# Side-chain swaps at the interface of a nanobody and a HAD-superfamily hydrolase

A loop histidine, set between helical residues bearing charged and aliphatic side chains, marks the site on this HAD-superfamily hydrolase from Sphingobacteriaceae. The binder was a 124-residue nanobody. All structures and binding outcomes described here came from computation, and none was measured.

Target sequence, possibly a single domain: MKKFDAIIYDLDDTIFPTGTITKEVVKPVLDAIVDYNDGTLTADILQKALADCYKHSLRDVAMLYGFNRKMHEEAVKAFSALKIDYQLQTYPDYPCLKQIPGLRFLVTSGYTGFQQLKIRNLGIDKDFQEILIHDNEKSSFLGKVELFLQIQEKYKLKAGNVMVIGDNPVSEIAAGNQLGMVTVQVLRLGVIKDETAKYHVADFNKLLLNHFTNS

Starting nanobody: QVQLVESGGGLVQAGGSLRLSCAASGRTSIIKAMGWFRQAPGKEREFVAAIRWSGGSTYYADSVKGRFTISRDNAKNTVYLQMNSLKPEDTAVYYCAAQLFSSGRFLEGYFNYWGQGTQVTVSS

Predicted structure:
């Protein structure tokens, strides 16, 4: 049976349901966008942009809708200062990760301060060999690929012996596929199976019970 | 910024076929995926099929898999839904929708623009 030398996990909607972050937590970011709009977006377009901020990265929303410089800068500042006054919870199957052999890595995209806040709040920071954050303001075309390459180099890993686990076919799954890693999509509620992932599991319990091979 | 116009709906006998079209106009270069939803009377709007603009990957609800085919014509910014072996339970208003962000989700809230819908009625 094939053992993997390393497993790379995504955070958002893989380990932790981001929908449990209340709208009140992100309100300061939305307020900054509104306050610095300065006529850049019409009221109708602004409302659509704010709604998209609940589902998509601030950078992608800003680029799509054409935020002015001040809107973007102040929103990023607000994002970096966000607070969460309550206990976040992982998915119930999170403890299964500790039973899966191999080095564990967490690689997540977002704003560095906010991702660190989530990780500390969840109490998972000591469960990983390393935690790497691709900051949304970093202008790297490689995205998560850059961080996966850093892990491969540092730990002298063969891509075929690395598993990548996430929900998003266009983020970590795509990055793992680009590097020839073994990709596993976790089919959390509302996630549609994407055939570009090599394997698909309903949850981490199924991951623990299953054995996967390289390509 | 993006407008979607459906066409091709109508009345059809059970076992028959129908082809829906959805033409996108406006700022279409920002579209990442397009798809179809449907809503029968008294029911929630449900996902039917989607196609990614890059790479052309297709996705289907279990209830239509093997009977419906989604395809696209990028030159015309148009998506098609070929509906074969139609059943009375396929009767619904069919809505075209567009995603502007790459996503692993084809839930209603992840689509940014919607058409006005076209009626499909399958008689027994």
């Amino acid at each position: 049976m094939k053992k993997f030398d390393a497993i790379i996990y995504d955070l958002d909607d893989t380990i932790f349901p981001t929908g449990t972050i209340t709208k009140e937590v992100v309100k300061p970011v939305l307020d900054a966008i509104v306050d610095y709009n300065d006529g850049t977006l019409t009221a109708d377009i602004l409302q659509k942009a704010l709604a998209d901020c609940y589902k998509h990265s601030l950078r992608d929303v800003a680029m799509l809708y054409g935020f002015n410089r001040k809107m973007h800068e102040e929103a990023v500042k607000a994002f970096s200062a966000l607070k969460i006054d309550y206990q976040l919870q992982t998915y119930p199957d999170y403890p299964c990760l500790k039973q899966i052999p191999g080095l564990r890595f967490l690689v997540t995209s977002g704003y560095t301060g906010f991702q660190q806040l989530k990780i500390r709040n969840l109490g998972i920071d000591k469960d990983f060999q390393e935690i790497l954050i691709h900051d949304n303001e970093k202008s790297s075309f490689l995205g998560k690929v850059e961080l996966f390459l850093q892990i491969q180099e540092k730990y002298k890993l063969k891509a075929g012996n690395v598993m990548v686990i996430g929900d998003n076919p266009v983020s970590e799954i795509a990055a793992g596929n680009q590097l020839g890693m073994v990709t596993v999509q976790v089919l959390r509620l509302g996630v549609i199976k994407d055939e570009t992932a090599k394997y698909h599991v309903a949850d981490f319990n199924k991951l623990l019970l299953n054995h996967f091979t390289n390509s | 910024q993006v407008q979607l116009v459906e066409s091709g709906g109508g009345l059809v006998q059970a076992g028959g076929s129908l082809r829906l079209s959805c033409a996108a106009s406006g700022r279409t270069s920002i579209i990442k995926a397009m798809g179809w939803f449907r809503q029968a009377p008294g029911k929630e709007r449900e996902f039917v099929a989607a196609i990614r603009w890059s790479g052309g990957s297709t996705y289907y609800a279990d209830s239509v898999k093997g009977r419906f085919t989604i395809s696209r014509d990028n030159a015309k910014n148009t998506v098609y839904l070929q509906m074969n072996s139609l059943k009375p339970e396929d009767t619904a208003v069919y809505y075209c929708a567009a995603q502007l962000f790459s996503s692993g989700r084809f839930l209603e809230g992840y689509f940014n623009y919607w058409g006005q819908g076209t009626q499909v009625t399958v008689s027994s």

Numbering is sequential along each chain, without an antibody scheme. Target residues are labelled as such, and all others belong to the nanobody. Each design was made from, and compared with, the best one so far, called the parent.

## The CDR2 arginine and the CDR3 loop

Design 1 carried Arg52→His/Tyr110→Pro. Arg52, in CDR2, had formed a salt bridge with target Asp194, while Tyr110, in CDR3, lay against target Lys55 and His56. The design ranked worse and could not be placed reliably on the target. Histidine is shorter than arginine and mostly neutral, and proline removes the aromatic ring and restricts the backbone, so either could have been responsible.

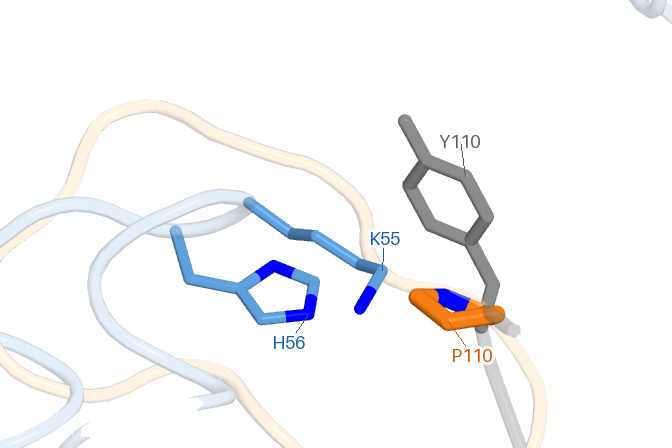
Tyr110→Pro overlaid on the parent's pose near target Lys55 and His56, with the old side chain gray, the new one orange and target residues blue. Only one of the repeated predictions is pictured each time, with dashes for its possible hydrogen bonds; a bond that most other predictions lack is treated as absent in the text.

Design 2, Arg52→Gly/Phe106→Trp, changed the same arginine and a CDR3 ring that rested on target Ile192. It was predicted to impair binding, and its binding mode was uncertain. Glycine cannot supply a salt bridge, and tryptophan may have been too bulky.

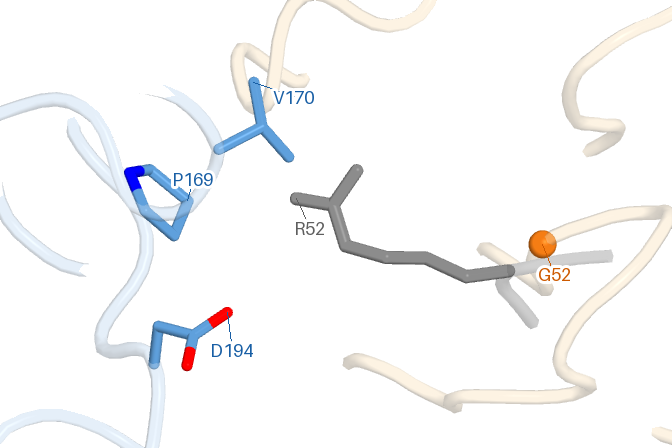
Arg52→Gly near target Pro169, Val170 and Asp194.

In design 3, Arg52→Asn/Phe101→Tyr/Ser102→Thr, the arginine swap was joined by two in CDR3. Phe101 had nestled among target Asp52, His56, Asp60, Val61 and Leu64, and Ser102 had touched target Val170. The calculation disfavored the combination and gave no dependable placement. Besides the lost charge, an added hydroxyl may have fitted poorly in the space around Phe101.

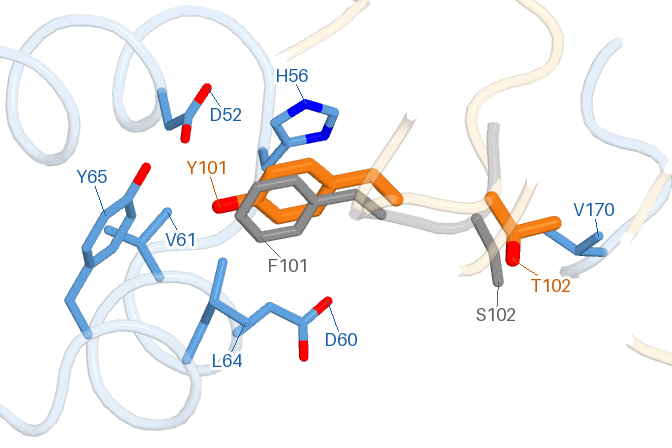
Phe101→Tyr/Ser102→Thr overlaid on the parent's pose near target His56, Val61, Leu64 and Val170.

Design 4 combined Arg52→Tyr/Gly104→Ser. Gly104, in CDR3, had only grazed target Asn168, Pro169 and Ile192. The design came out behind in the prediction, again without a trustworthy complex. Replacement of Arg52 was common to all the designs so far, suggesting that it helped to position the nanobody.

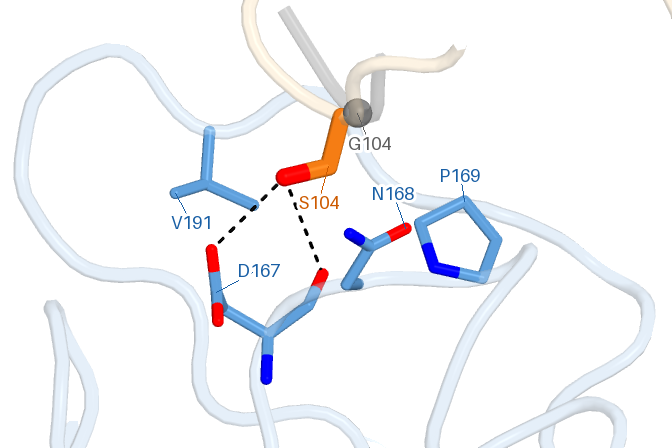
Gly104→Ser near target Asp167, Asn168, Pro169 and Val191.

Design 5 introduced Leu100→Ala/Gly109→Asp, both in CDR3. Leu100 had leaned on target Leu64, and Gly109 had brushed target Lys55. The pair was predicted to improve binding and was carried forward as the new parent. Ala100 still reached target Leu64, and the backbone of Asp109 hydrogen-bonded to target Lys55. Elsewhere, Arg52 gained contact with target Val170, while Tyr59 lost its packing against target Ile192 and Arg105 its packing against target Asp13. Replacing a flexible glycine may have steadied the loop, although neither swap was tested alone.

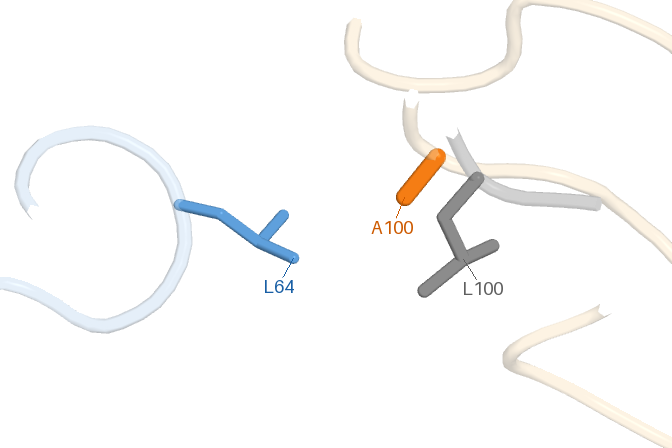
Leu100→Ala beside target Leu64.

Design 6 was Arg52→Phe/Tyr113→Ser. The arginine now touched target Val170 as well as Asp194, whereas Tyr113, at the end of CDR3, had no persistent target contact. The design ranked far worse, with no reliable binding geometry. Phenylalanine lacks arginine's charge and flexibility, and losing Tyr113 might also have weakened the loop's internal support.

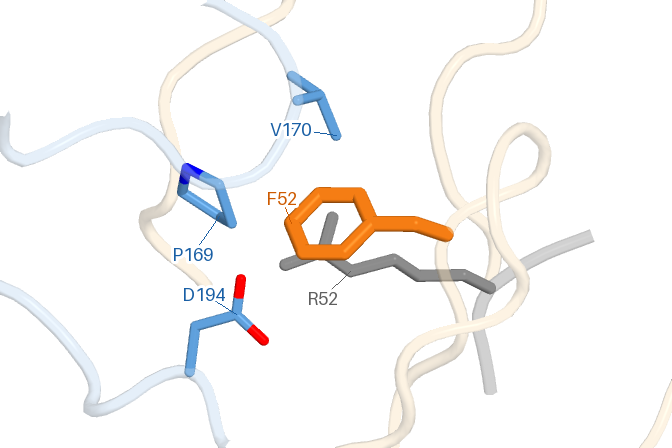
Arg52→Phe near target Pro169, Val170 and Asp194.

## CDR3 between the target's histidine and its loops

Design 7 paired Gly104→Ser/Tyr110→Phe. The glycine had skimmed target Asn168, Pro169, Val170 and Ile192, and the tyrosine had covered target Lys55 and His56. The pair was disfavored by the calculation. Ser104 nevertheless hydrogen-bonded to target Asp167, touched target Pro169 and formed a main-chain hydrogen bond with the backbone of target Ile192. Phe110 kept target His56 but lost Lys55, a small change that did not clearly explain the result.

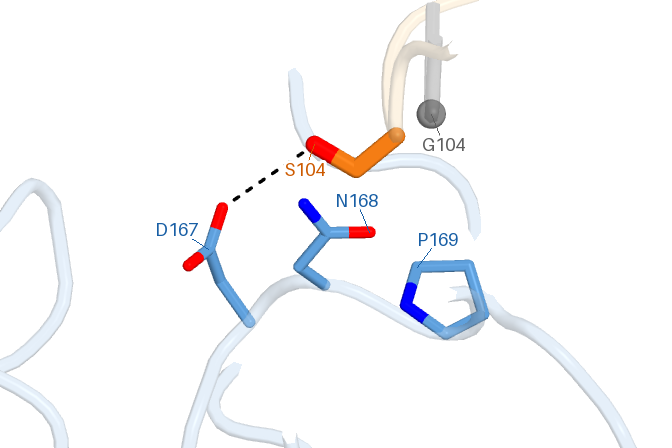
Gly104→Ser near target Asp167, Asn168 and Pro169.

Design 8, Ser102→Glu/Tyr110→Phe, repeated the ring swap and altered a serine that was by then only lightly touching target Val170. It was predicted to be harmful. Glu102 made the same faint contact, and Phe110 lay against both target Lys55 and His56. The contacts offered no explanation, although the missing tyrosine hydroxyl was shared with design 7.

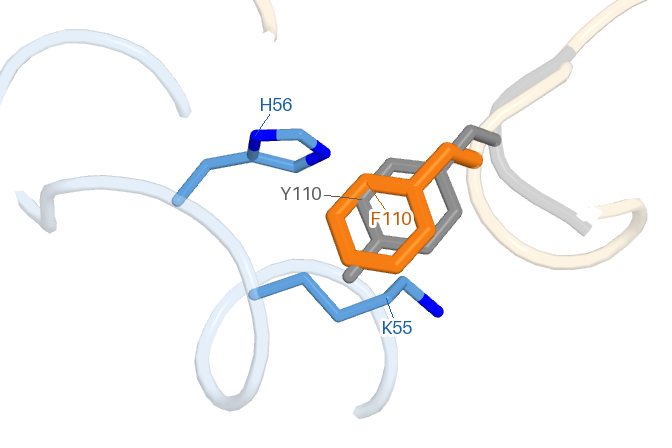
Tyr110→Phe beside target Lys55 and His56.

## CDR1, CDR2 and the edges of the site

Design 9 placed aromatic rings at two arginine positions, Arg27→Phe/Arg52→Trp. Arg27, in CDR1, had hydrogen-bonded to the backbone of target Leu64, and Arg52 had engaged target Val170 and Asp194. The design came out far behind in the prediction, and its position was poorly defined. Both rings removed a positive charge, and phenylalanine has no side-chain donor to replace the bond from Arg27.

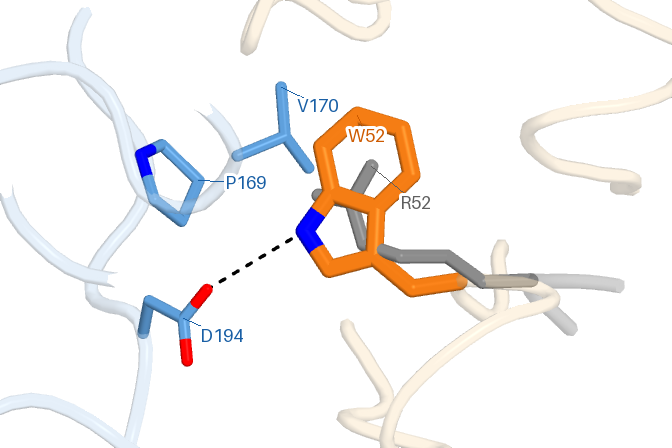
Arg52→Trp near target Pro169, Val170 and Asp194.

Design 10 made two conservative CDR3 swaps, Asp109→Glu/Asn112→Asp. Asp109 had bonded through its backbone to target Lys55, and Asn112 had hydrogen-bonded to target Asp52. The calculation strongly disfavored the pair and found no convincing arrangement. Asp112 would have set one carboxylate against another, a plausible cause, though the longer Glu109 could have contributed.

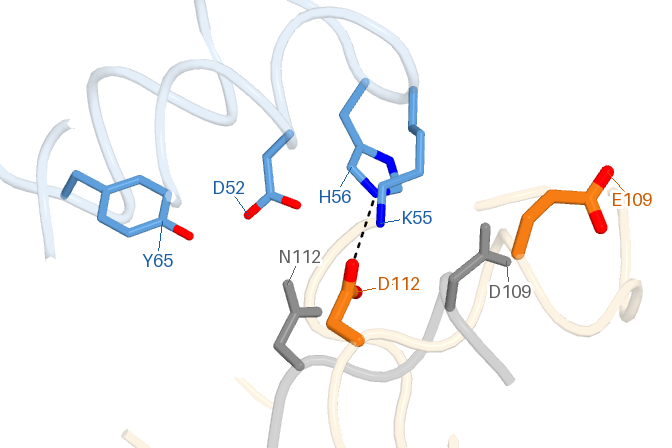
Asp109→Glu/Asn112→Asp near target Asp52, Lys55, His56 and Tyr65.

Design 11 was Ile30→Thr/Leu107→Asp. Ile30, in CDR1, had rested on target Leu64, while Leu107, in CDR3, had no lasting contact in this parent. The design ranked better and became the parent. Thr30 preserved the contact with target Leu64, Asp107 lightly touched target Gly190, and Arg105 lost its salt bridge to target Asp13. These changes did not explain the gain, but polar side chains may have suited partly exposed positions.

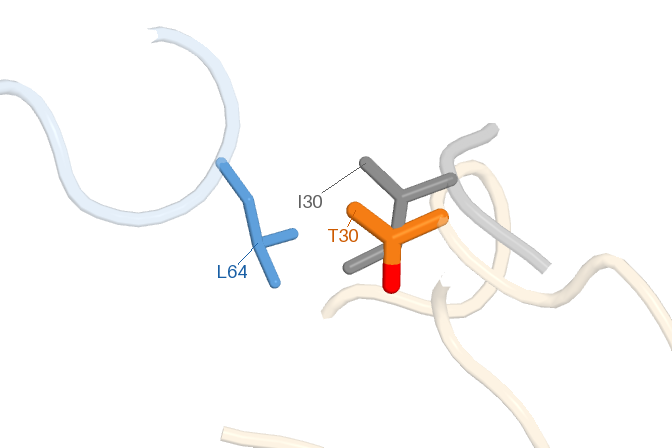
Ile30→Thr beside target Leu64.

## The aromatic contacts and their neighbors

Design 12 carried Ser103→Asp/Asp107→Trp, both in CDR3. Ser103 had made glancing contact with target His56 and Val170, as had Asp107 with target Gly190. The swaps were predicted to impair binding severely. Yet Asp103 hydrogen-bonded to target His56 and, through its backbone, to target Asn168. Trp107 lay against target Gly190 and bonded to its backbone, and Arg105 gained salt bridges to target Asp13 and Asp167. The added contacts could not account for the outcome; burying a carboxylate or accommodating the large ring may have cost more than they returned.

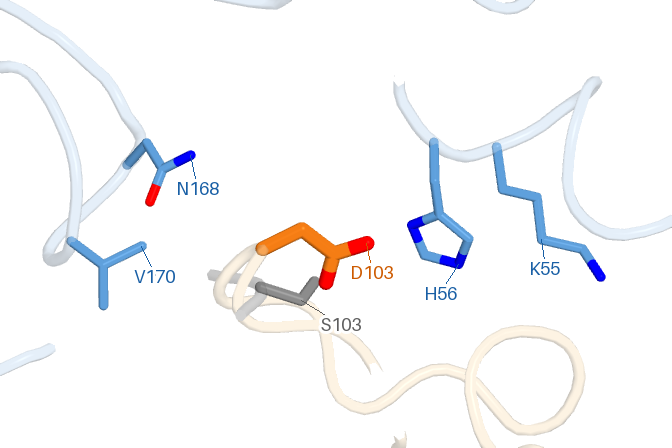
Ser103→Asp near target Lys55, His56, Asn168 and Val170.

Design 13, Phe101→Leu/Asn112→Lys, replaced the ring seated among target His56, Val61 and Leu64, together with the amide bonded to target Asp52. It ranked far worse and could not be positioned with confidence. Leucine may have filled the ring's space poorly. Lysine complemented the aspartate's charge but may have been too long for the asparagine's place.

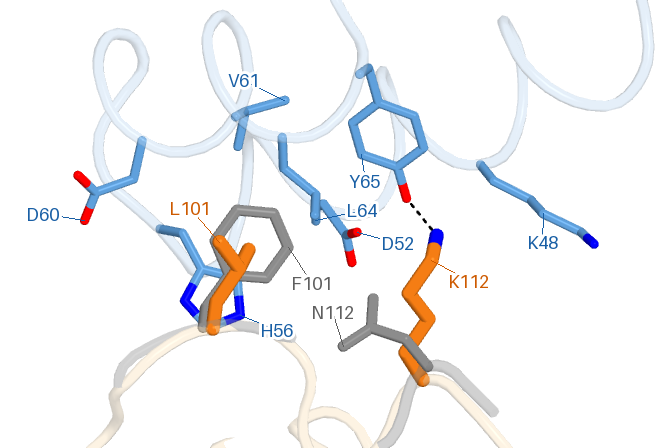
Phe101→Leu/Asn112→Lys near target Asp52, His56, Val61 and Leu64.

Design 14 combined Arg52→Tyr/Phe101→Leu. Phe101 sat as before, while Arg52 in this parent touched target Val170 without a steady salt bridge. The design fell far behind in the prediction, with an unresolved binding mode. Both swaps had already appeared in lower-ranking designs, and their effects could not be separated here.

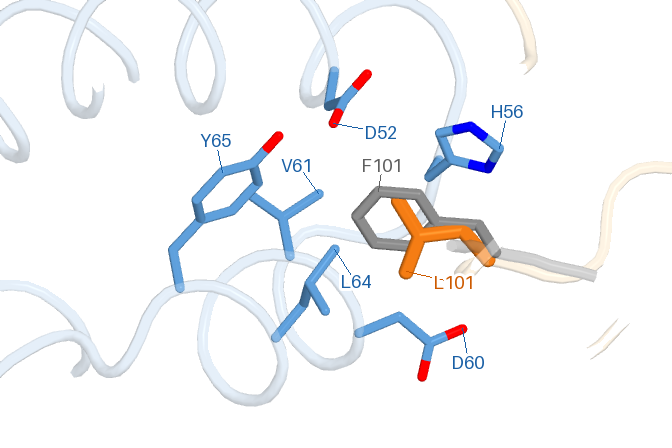
Phe101→Leu among target Asp52, His56, Asp60, Val61, Leu64 and Tyr65.

Design 15 introduced Gln99→Lys/Ser102→Glu/Gly104→Ser in CDR3. Gln99 had no regular target contact, Ser102 had grazed target Val170, and Gly104 had skimmed target Asn168, Pro169 and Val170. The set was predicted to be helpful and was adopted as the parent. Lys99 still made no steady contact, but Glu102 settled against target Val170. Ser104 hydrogen-bonded to target Asp167, touched target Val191 and paired its backbone with that of target Ile192. Tyr59 gained contact with target Lys193, and Arg105 lay against target Gly190 and bonded to its backbone. A closer fit to these loops was a plausible reason. However, Glu102 and Ser104 had each appeared in a lower-ranking design alongside Phe110, so any benefit may have depended on context.

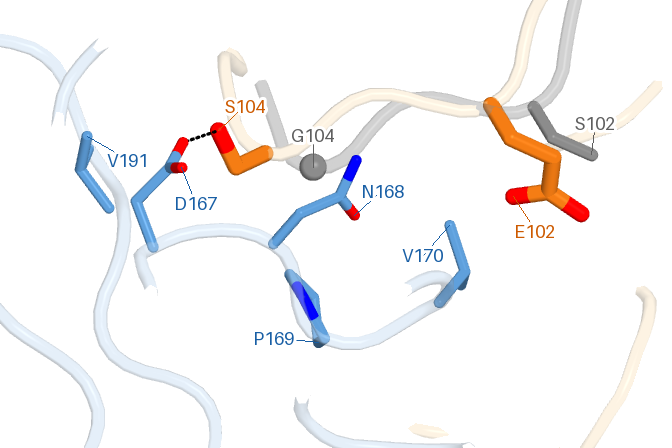
Ser102→Glu/Gly104→Ser near target Asp167, Asn168, Pro169, Val170 and Val191.

Design 16 was Glu108→Ala/Tyr110→Phe. Glu108, in CDR3, had no stable target contact, and Tyr110 still covered target Lys55 and His56. The pair was predicted to be harmless, ranking about level with the parent, which was retained. Ala108 likewise made no steady contact, and Phe110 kept both of the tyrosine's partners. The hydroxyl therefore seemed dispensable in this setting, unless Ala108 offset its loss.

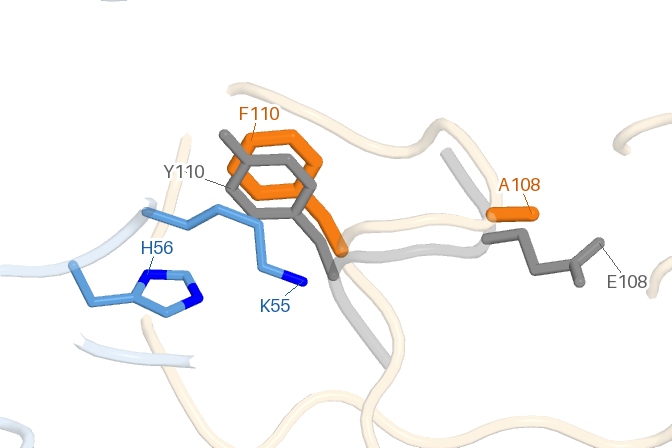
Glu108→Ala/Tyr110→Phe near target Lys55 and His56.

Design 17, Arg52→Glu/Tyr113→Gln, changed the arginine resting on target Val170 and a tyrosine that now just reached target Leu64. It was strongly disfavored by the calculation, and no credible placement emerged. Glutamate near target Asp194 may have been repelled, though loss of the Tyr113 ring could also have mattered.

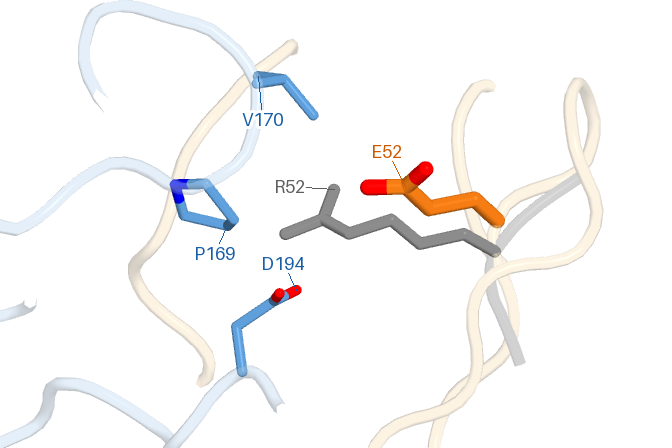
Arg52→Glu near target Pro169, Val170 and Asp194.

## The complex and the preferences of the site

Design 15 was the best overall. It ranked far better than the starting nanobody, and its interface was predicted with confidence. It carried Ile30→Thr/Gln99→Lys/Leu100→Ala/Ser102→Glu/Gly104→Ser/Leu107→Asp/Gly109→Asp.

Final nanobody: QVQLVESGGGLVQAGGSLRLSCAASGRTSTIKAMGWFRQAPGKEREFVAAIRWSGGSTYYADSVKGRFTISRDNAKNTVYLQMNSLKPEDTAVYYCAAKAFESSRFDEDYFNYWGQGTQVTVSS

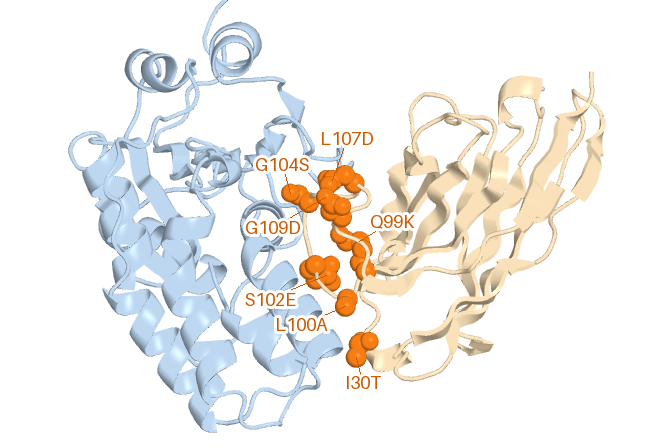
The whole final complex, with the target pale blue, the nanobody pale orange and side chains that differ from the start as orange spheres.

On the target's helical side, the predictions favored phenylalanine at nanobody position 101, an aromatic ring at 110 against target Lys55 and His56, and a neutral amide at 112 facing target Asp52. Small side chains at 30 and 100 sufficed beside target Leu64, whose backbone bonded to Arg27. Asp109 contributed a backbone bond to target Lys55.

On the loop side, they favored arginine at 52, although its salt bridge was absent from the final model. Every replacement ranked worse, but always in company with another swap. Phe47 of the framework, Tyr59 and Phe106 surrounded target Ile192. In the final combination, Ser104 supplied a small donor for target Asp167, Glu102 met target Val170, and Arg105 bonded to the backbone of target Gly190.

The predictions argued against replacing Arg52 or Phe101, placing either charge at 112, or combining aspartate at 103 with tryptophan at 107. They favored preserving the central contacts and using small or polar side chains at the rim, and additional contacts alone did not ensure a better rank.